Engineer: What is the target, and where does the binder sit?

Analyst: It is a UDP-N-acetylglucosamine kinase from Oscillatoriophycideae, possibly just one domain of it. The site is a beta-sheet edge flanked by helices. Structures and binding outcomes here all come from computation, not from experiment.

Engineer: The target sequence is: MNKLYMVGGANGSGKTTVAKEILTSFLNVYEYVNADEIARGLSPFCPENVSVQAGKLMIKRLHYLCEHNIGFALESTLSGSNYVKFIKKCRLNNYQIHLIYFWLESPQIVIQRVKKSI

The starting minibinder, 66 residues long, is: MYYAYFGYVKDGKIKDFIESEGESLEDAVKALIDQARKKFKKEEFEKEAEKKINEELAELVNLVEQ

Predicted structure:
Amino acid sequence: MNKLYMVGGANGSGKTTVAKEILTSFLNVYEYVNADEIARGLSPFCPENVSVQAGKLMIKRLHYLCEHNIGFALESTLSGSNYVKFIKKCRLNNYQIHLIYFWLESPQIVIQRVKKSI
Amino acid sequence: MYYAYFGYVKDGKIKDFIESEGESLEDAVKALIDQARKKFKKEEFEKEAEKKINEELAELVNLVEQ
Repeated sequence: MNKLYMVGGANGSGKTTVAKEILTSFLNVYEYVNADEIARGLSPFCPENVSVQAGKLMIKRLHYLCEHNIGFALESTLSGSNYVKFIKKCRLNNYQIHLIYFWLESPQIVIQRVKKSI
Repeated sequence: MYYAYFGYVKDGKIKDFIESEGESLEDAVKALIDQARKKFKKEEFEKEAEKKINEELAELVNLVEQ
């Protein structure tokens, strides 16, 4: 069964951390493609200097996963036009599309104000 | 068939994770938002979360259904 999970939600490193937990523990998906993670892997101190290289690696990885019928997730922060063709390719390869949205509640606001106001 | 999921994160941990489905991704998202509104029942959350969810998910829906 080939599933493509598209991950969206609030910005920041908290989204990626929680997404990895959900993907592995709840959904059993172990391929998560994220250009920011690739860039940090290539240049840990200056990932912004390798954003083009990271994007190219991400695209190559995405095509490999799709062509080998491997279930995977990708993060939604990427520019839309370059991925339209790729997503269509996945749909033609019978990938089932799953959209995951994460809402990151502020610890201070959520714990004190949201709970107290209800 | 399309699937949409909403993950409620508190203190860096997932506290709730709900699922919806639809014949289009847009339908799945609409069902998801409706389910989230009922489950959380927080006026402030409904307004702000619904706005952000609609904006960000609309980008993803457009990407998939283009």

How do they meet?

Analyst: The binder's first strand pairs with the target's strand from Leu99 to Glu105 through backbone hydrogen bonds. Its second strand and helices add mostly hydrophobic contacts on either side.

Engineer: Take F6M+L57P. Binder Phe6 rests on target Tyr101 and Trp103, and Leu57, in the second helix, on Leu99 and Tyr101. What happens?

Analyst: Computed binding goes down sharply, with no reliable pose. Proline lacks the amide hydrogen a helix needs, which makes it a suspect, but the two changes cannot be separated.

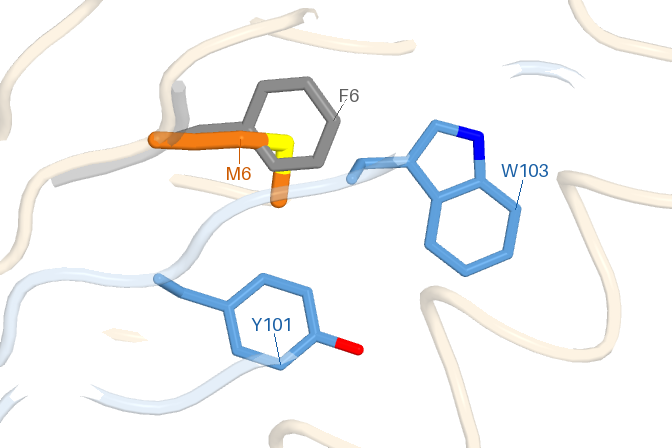
F6M beside target Tyr101 and Trp103, with the old side chain gray, the new one orange and target residues blue. These views use one predicted model apiece and draw its polar contacts as dashes; the discussion ignores those that don't recur across predictions.

Engineer: What about F17Y? Phe17, on the binder's second strand, touches target Ile22 and Ile100.

Analyst: Predicted binding is reduced, and the binder's placement becomes uncertain. The added hydroxyl may find no partner among those greasy side chains.

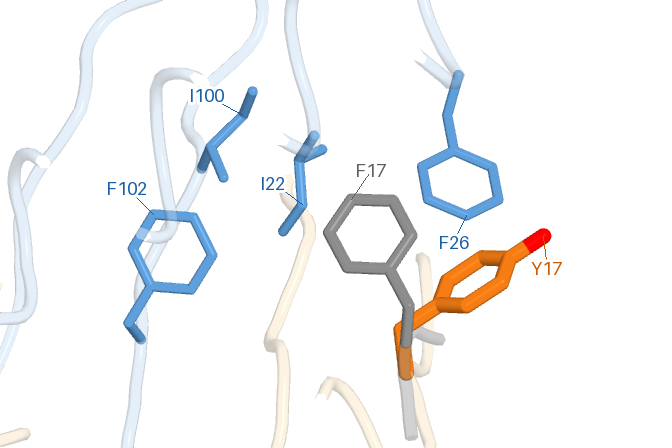
F17Y with target Ile22, Phe26, Ile100 and Phe102.

Engineer: In G7T+E56T, binder Gly7 starts out pairing with the backbone of target Tyr101 and Trp103, while Glu56, in the second helix, leans on Tyr101.

Analyst: This variant comes out behind in the prediction, without a dependable pose. Threonine could crowd the paired strands where glycine fits, though either change might be responsible.

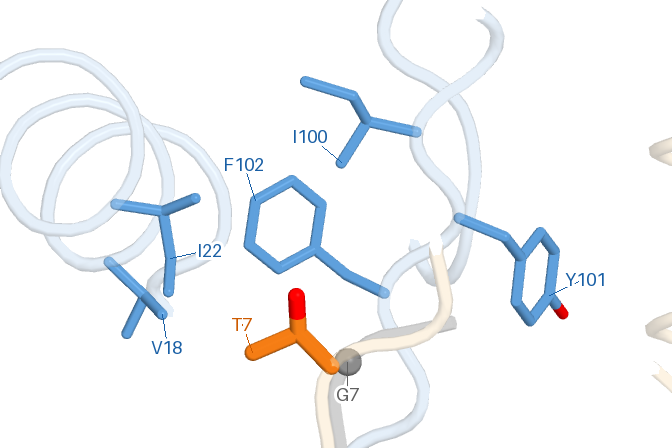
G7T with target Val18, Ile22, Ile100, Tyr101 and Phe102.

Engineer: And Y8H? Tyr8, on the binder's pairing strand, lies against target Trp103 and Glu105.

Analyst: Predicted binding is improved, so this becomes the best design so far. Histidine keeps both contacts and adds a hydrogen bond to Glu105. A compact polar ring may suit a spot between an aromatic and an acid.

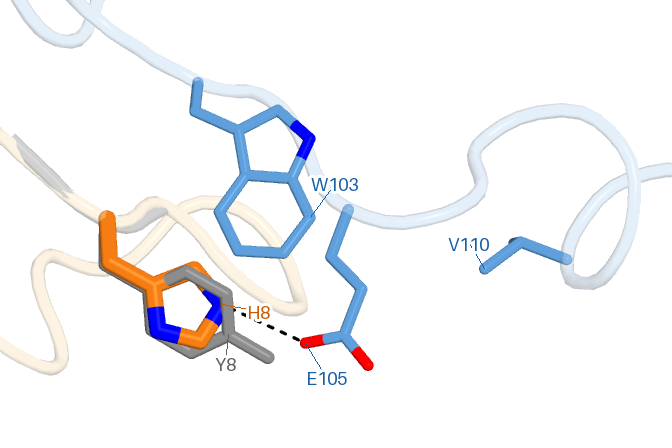
Y8H with target Trp103, Glu105 and Val110.

Engineer: With His8 in place, consider V9T. Binder Val9 sits against target Val18, Phe102 and Leu104, and its backbone pairs with Trp103 and Glu105.

Analyst: Predicted binding is much weaker, and no trustworthy pose emerges. Threonine has nearly valine's shape, so the likely cost is burying a hydroxyl in a hydrophobic pocket.

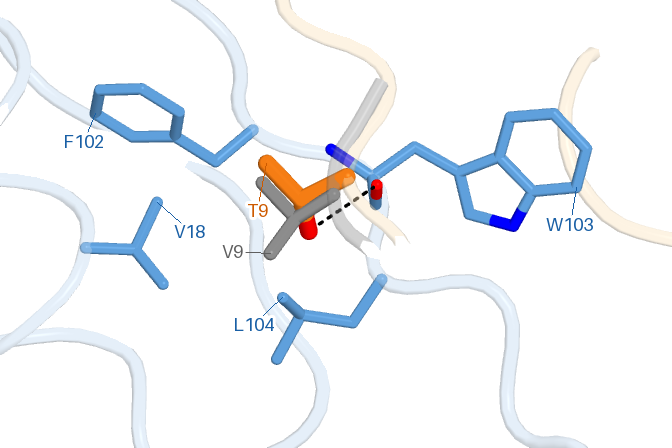
V9T with target Val18, Phe102, Trp103 and Leu104.

Engineer: How does F45Y fare? Phe45 reaches target Trp103 from a binder loop.

Analyst: Computed binding goes down. Tyrosine still touches Trp103, so the contacts offer no clear explanation. Perhaps the hydroxyl sheds water without gaining a partner.

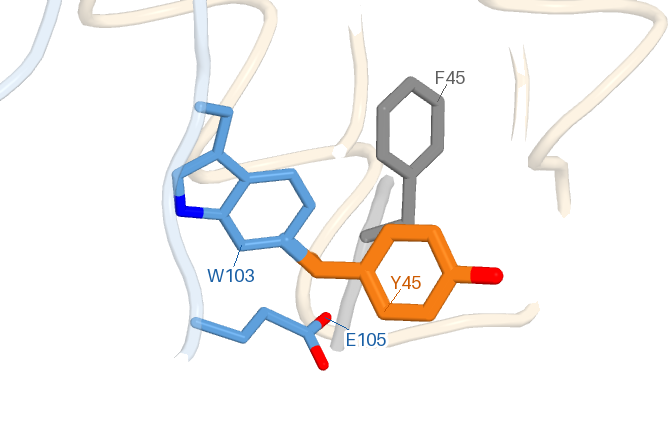
F45Y with target Trp103 and Glu105.

Engineer: Suppose E56T is made alone, replacing the binder glutamate that leans on target Tyr101.

Analyst: It is predicted to bind more weakly. Threonine touches Tyr101 and also target Gly8, so an extra contact need not help. Its branching near the backbone may suit the helix less well than glutamate does.

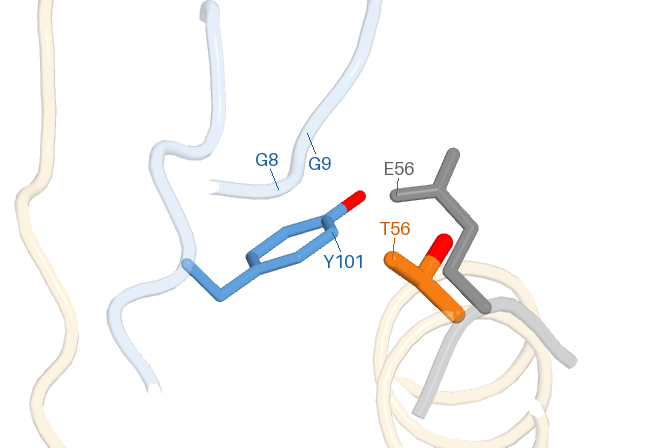
E56T with target Gly8, Gly9 and Tyr101.

Engineer: What does Y2V do? Tyr2, near the start of the binder's first strand, contacts target Ile97.

Analyst: It comes out far behind in the prediction, and the pose is no longer credible. Valine may be too short to cover Ile97 and support that end of the strand.

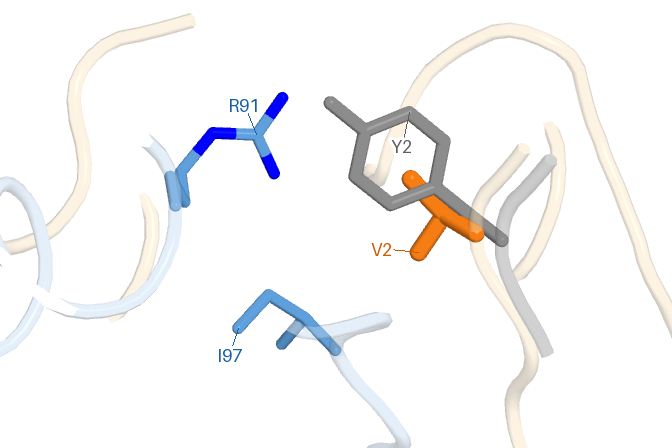
Y2V with target Arg91 and Ile97.

Engineer: Take L25V+E56Q. Leu25, in the binder's first helix, meets target Leu99, and Glu56 meets Tyr101.

Analyst: Predicted binding is greatly reduced, with no settled pose. Valine has less reach and favors helices less than leucine, while glutamine removes a charge. Either could matter.

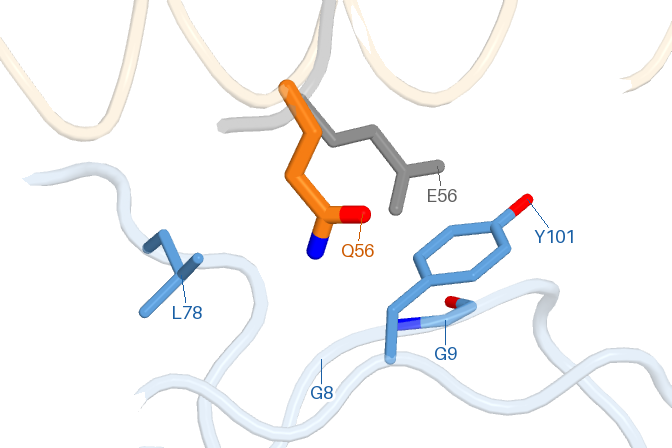
E56Q with target Gly8, Gly9, Leu78 and Tyr101.

Engineer: And L60H? Leu60, in the binder's second helix, touches target Ser76 and Leu99.

Analyst: Predicted binding is weaker. Histidine keeps those contacts and hydrogen-bonds to both the side chain and backbone of Ser76, while binder His8 loses its packing against Glu105. The new bonds probably fail to repay the burial of a polar ring beside Leu99.

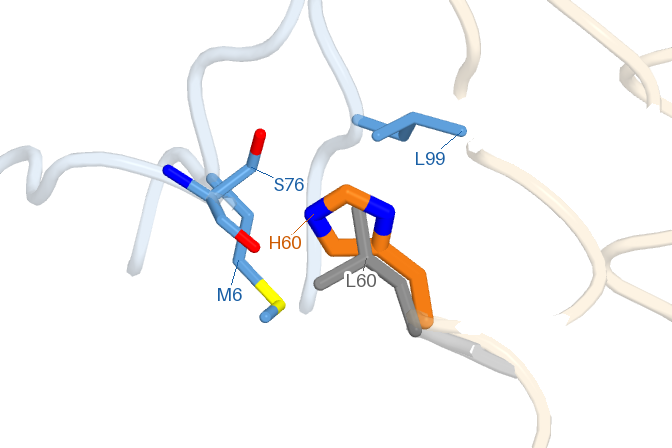
L60H with target Met6, Ser76 and Leu99.

Engineer: What of F6Y, at the binder phenylalanine lying on target Tyr101 and Trp103?

Analyst: Computed binding goes down steeply, leaving no reliable pose. The space by these aromatics may have neither room nor a partner for a hydroxyl.

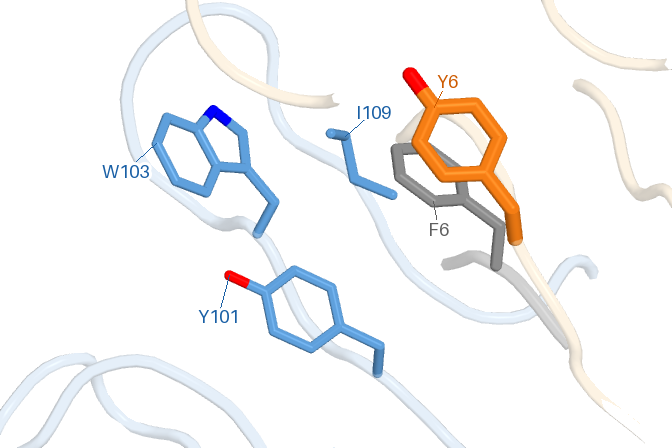
F6Y with target Tyr101, Trp103 and Ile109.

Engineer: V9F+E56V changes the binder valine among target Val18, Phe102 and Leu104, along with the glutamate on Tyr101.

Analyst: The variant is predicted to bind far more weakly, and its placement is unresolved. Phenylalanine may overfill the pocket, and valine may strain the helix. Their shares are unknown.

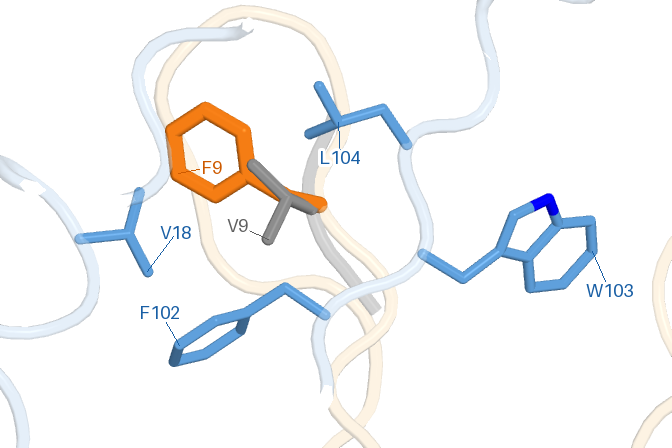
V9F with target Val18, Phe102, Trp103 and Leu104.

Engineer: How about E46T? Glu46 lies in a binder loop and has no consistent contact with the target.

Analyst: It comes out ahead in the prediction and joins His8 in the best design so far. Threonine makes no lasting contact either, and binder Ala49 loses touch with target Trp103. The contacts don't explain the gain, which might reflect loop shape or the removed charge.

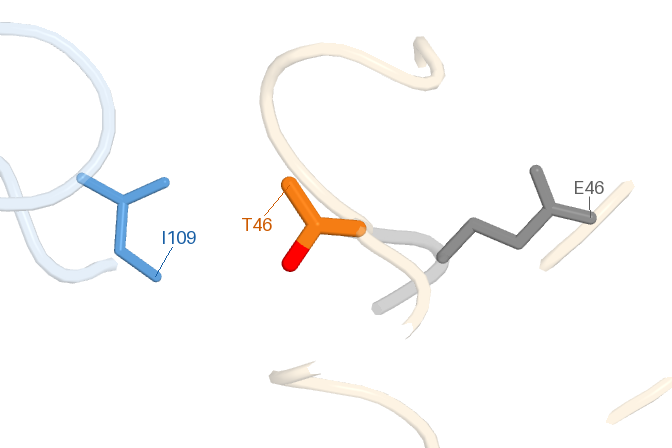
E46T near target Ile109, with the old binder overlaid on the new pose.

Engineer: On that design, binder Glu56 both touches and hydrogen-bonds to target Tyr101. What happens with E56W?

Analyst: Predicted binding is far weaker, with no convincing pose. Tryptophan is probably too bulky, and it cannot accept a hydrogen bond as glutamate does.

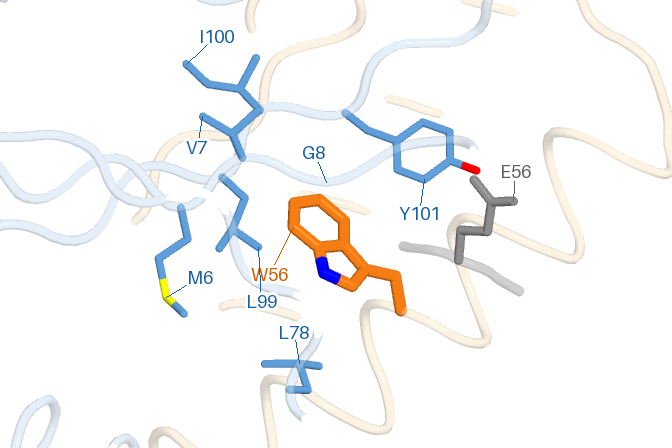
E56W with target Met6, Val7, Gly8, Leu78, Leu99, Ile100 and Tyr101.

Engineer: And E44N? Glu44, in the binder's loop, sits close to target Glu105, another negative charge.

Analyst: Computed binding goes up, and the change is carried forward. Asparagine rests against Glu105 and hydrogen-bonds to it. The likely benefit is that a neutral donor replaces a repelling charge.

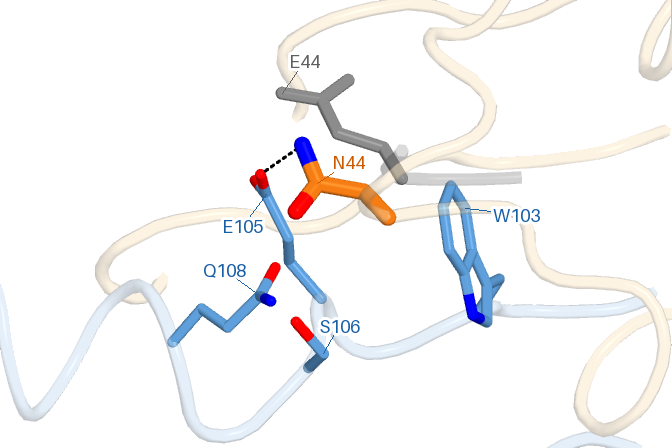
E44N with target Trp103, Glu105, Ser106 and Gln108.

Engineer: Consider F45L, at the binder loop residue that touches target Trp103.

Analyst: Predicted binding is essentially unchanged, so Phe45 stays. Leucine also touches Trp103. Elsewhere, binder Leu63 trades target Met6 for Tyr83 and Ile87, and binder His8 and Asn44 stop packing against Glu105. Given the tyrosine result, position 45 seems to need a nonpolar group more than a ring.

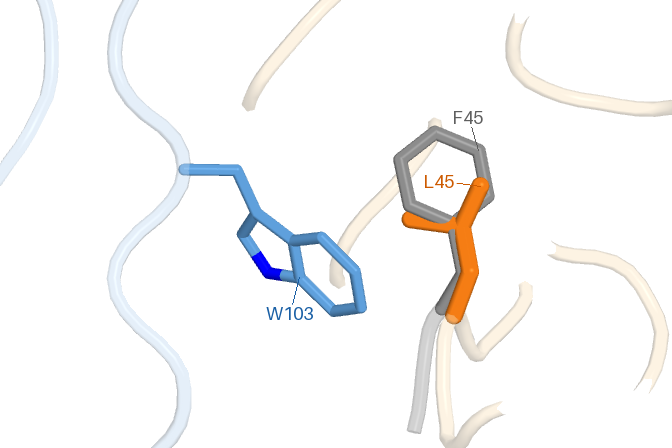
F45L with target Trp103.

Engineer: What about F6L+L60M? Binder Phe6 touches target Tyr101 and Trp103, and Leu60 now touches only Leu99.

Analyst: Predicted binding is stronger, and both changes enter the best design so far. Leu6 keeps only Tyr101, while Met60 reaches target Met6, Val7, Gly8, Ser76 and Leu99. Flexible methionine plausibly fills this space without histidine's polarity, but neither change can be credited alone.

Other contacts shift too. Binder Leu25, Leu63 and Val64 pick up target Ile97, Ile87 and Arg91, respectively. Binder Tyr2 lets go of Arg91 and Ile97, and Tyr3 loses its backbone pairing with Ile97.

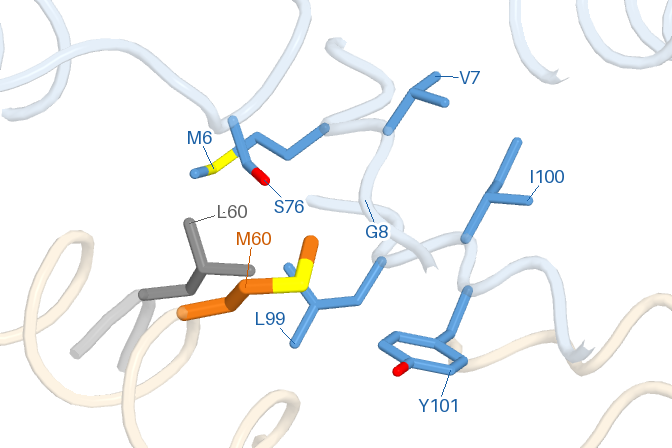
L60M with target Met6, Val7, Gly8, Ser76, Leu99, Ile100 and Tyr101.

Engineer: H8Y restores the binder's original tyrosine. At this point His8 touches only target Trp103. How does it compare?

Analyst: It comes out about level in the prediction, so His8 stays. Tyrosine touches Trp103 and hydrogen-bonds to Glu105. Binder Leu6 and Ala49 regain Trp103, while Asn44 loses its packing on Glu105. Histidine's earlier advantage apparently depends on its surroundings, perhaps because either ring can bond to Glu105 and Asn44 now does so too.

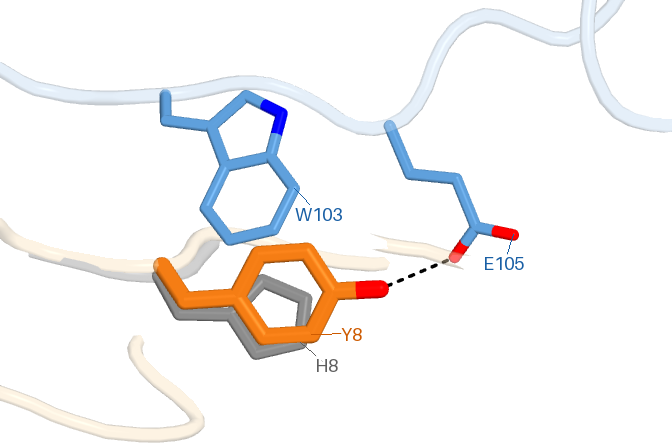
H8Y with target Trp103 and Glu105.

Engineer: Which design is best overall?

Analyst: The one carrying F6L+Y8H+E44N+E46T+L60M. It is predicted to bind much more tightly than the starting design, with a confidently modelled interface.

Its sequence is: MYYAYLGHVKDGKIKDFIESEGESLEDAVKALIDQARKKFKKENFTKEAEKKINEELAEMVNLVEQ

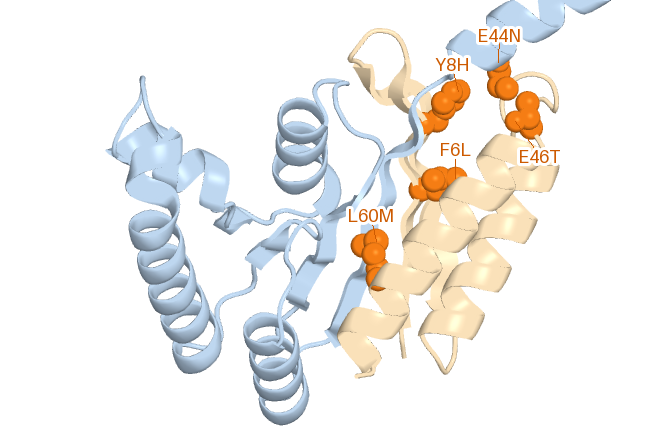
The final complex, with the target pale blue, the binder pale orange and side chains that differ from the start as orange spheres.

Engineer: So what does this target want from a binder?

Analyst: The predictions favor a strand that pairs with the target's backbone from Leu99 to Glu105, through binder Tyr3, Tyr5, Gly7 and Val9. They favor nonpolar side chains of the right size around it: valine at 9 for the Val18, Phe102 and Leu104 pocket, phenylalanine at 17 by Ile22, and phenylalanine or leucine at 45 on Trp103. Leucine at 6 by Tyr101 and methionine at 60 by Leu99 are favored as a pair. Binder Ile14, Leu25, Ile53, Leu57, Leu63 and Val64 extend the hydrophobic surface.

Polar groups fit in particular places. Target Tyr101 is best served by glutamate at 56. Around Glu105, the final model has neutral Asn44 donating a hydrogen bond and binder Lys10 forming a salt bridge, while histidine or tyrosine at 8 covers neighboring Trp103.

The predictions disfavor added hydroxyls at 6, 9, 17 and 45, histidine at 60, threonine or tryptophan at 56, and shrinking Tyr2 to valine. They also favor keeping negative charge at 44 away from target Glu105.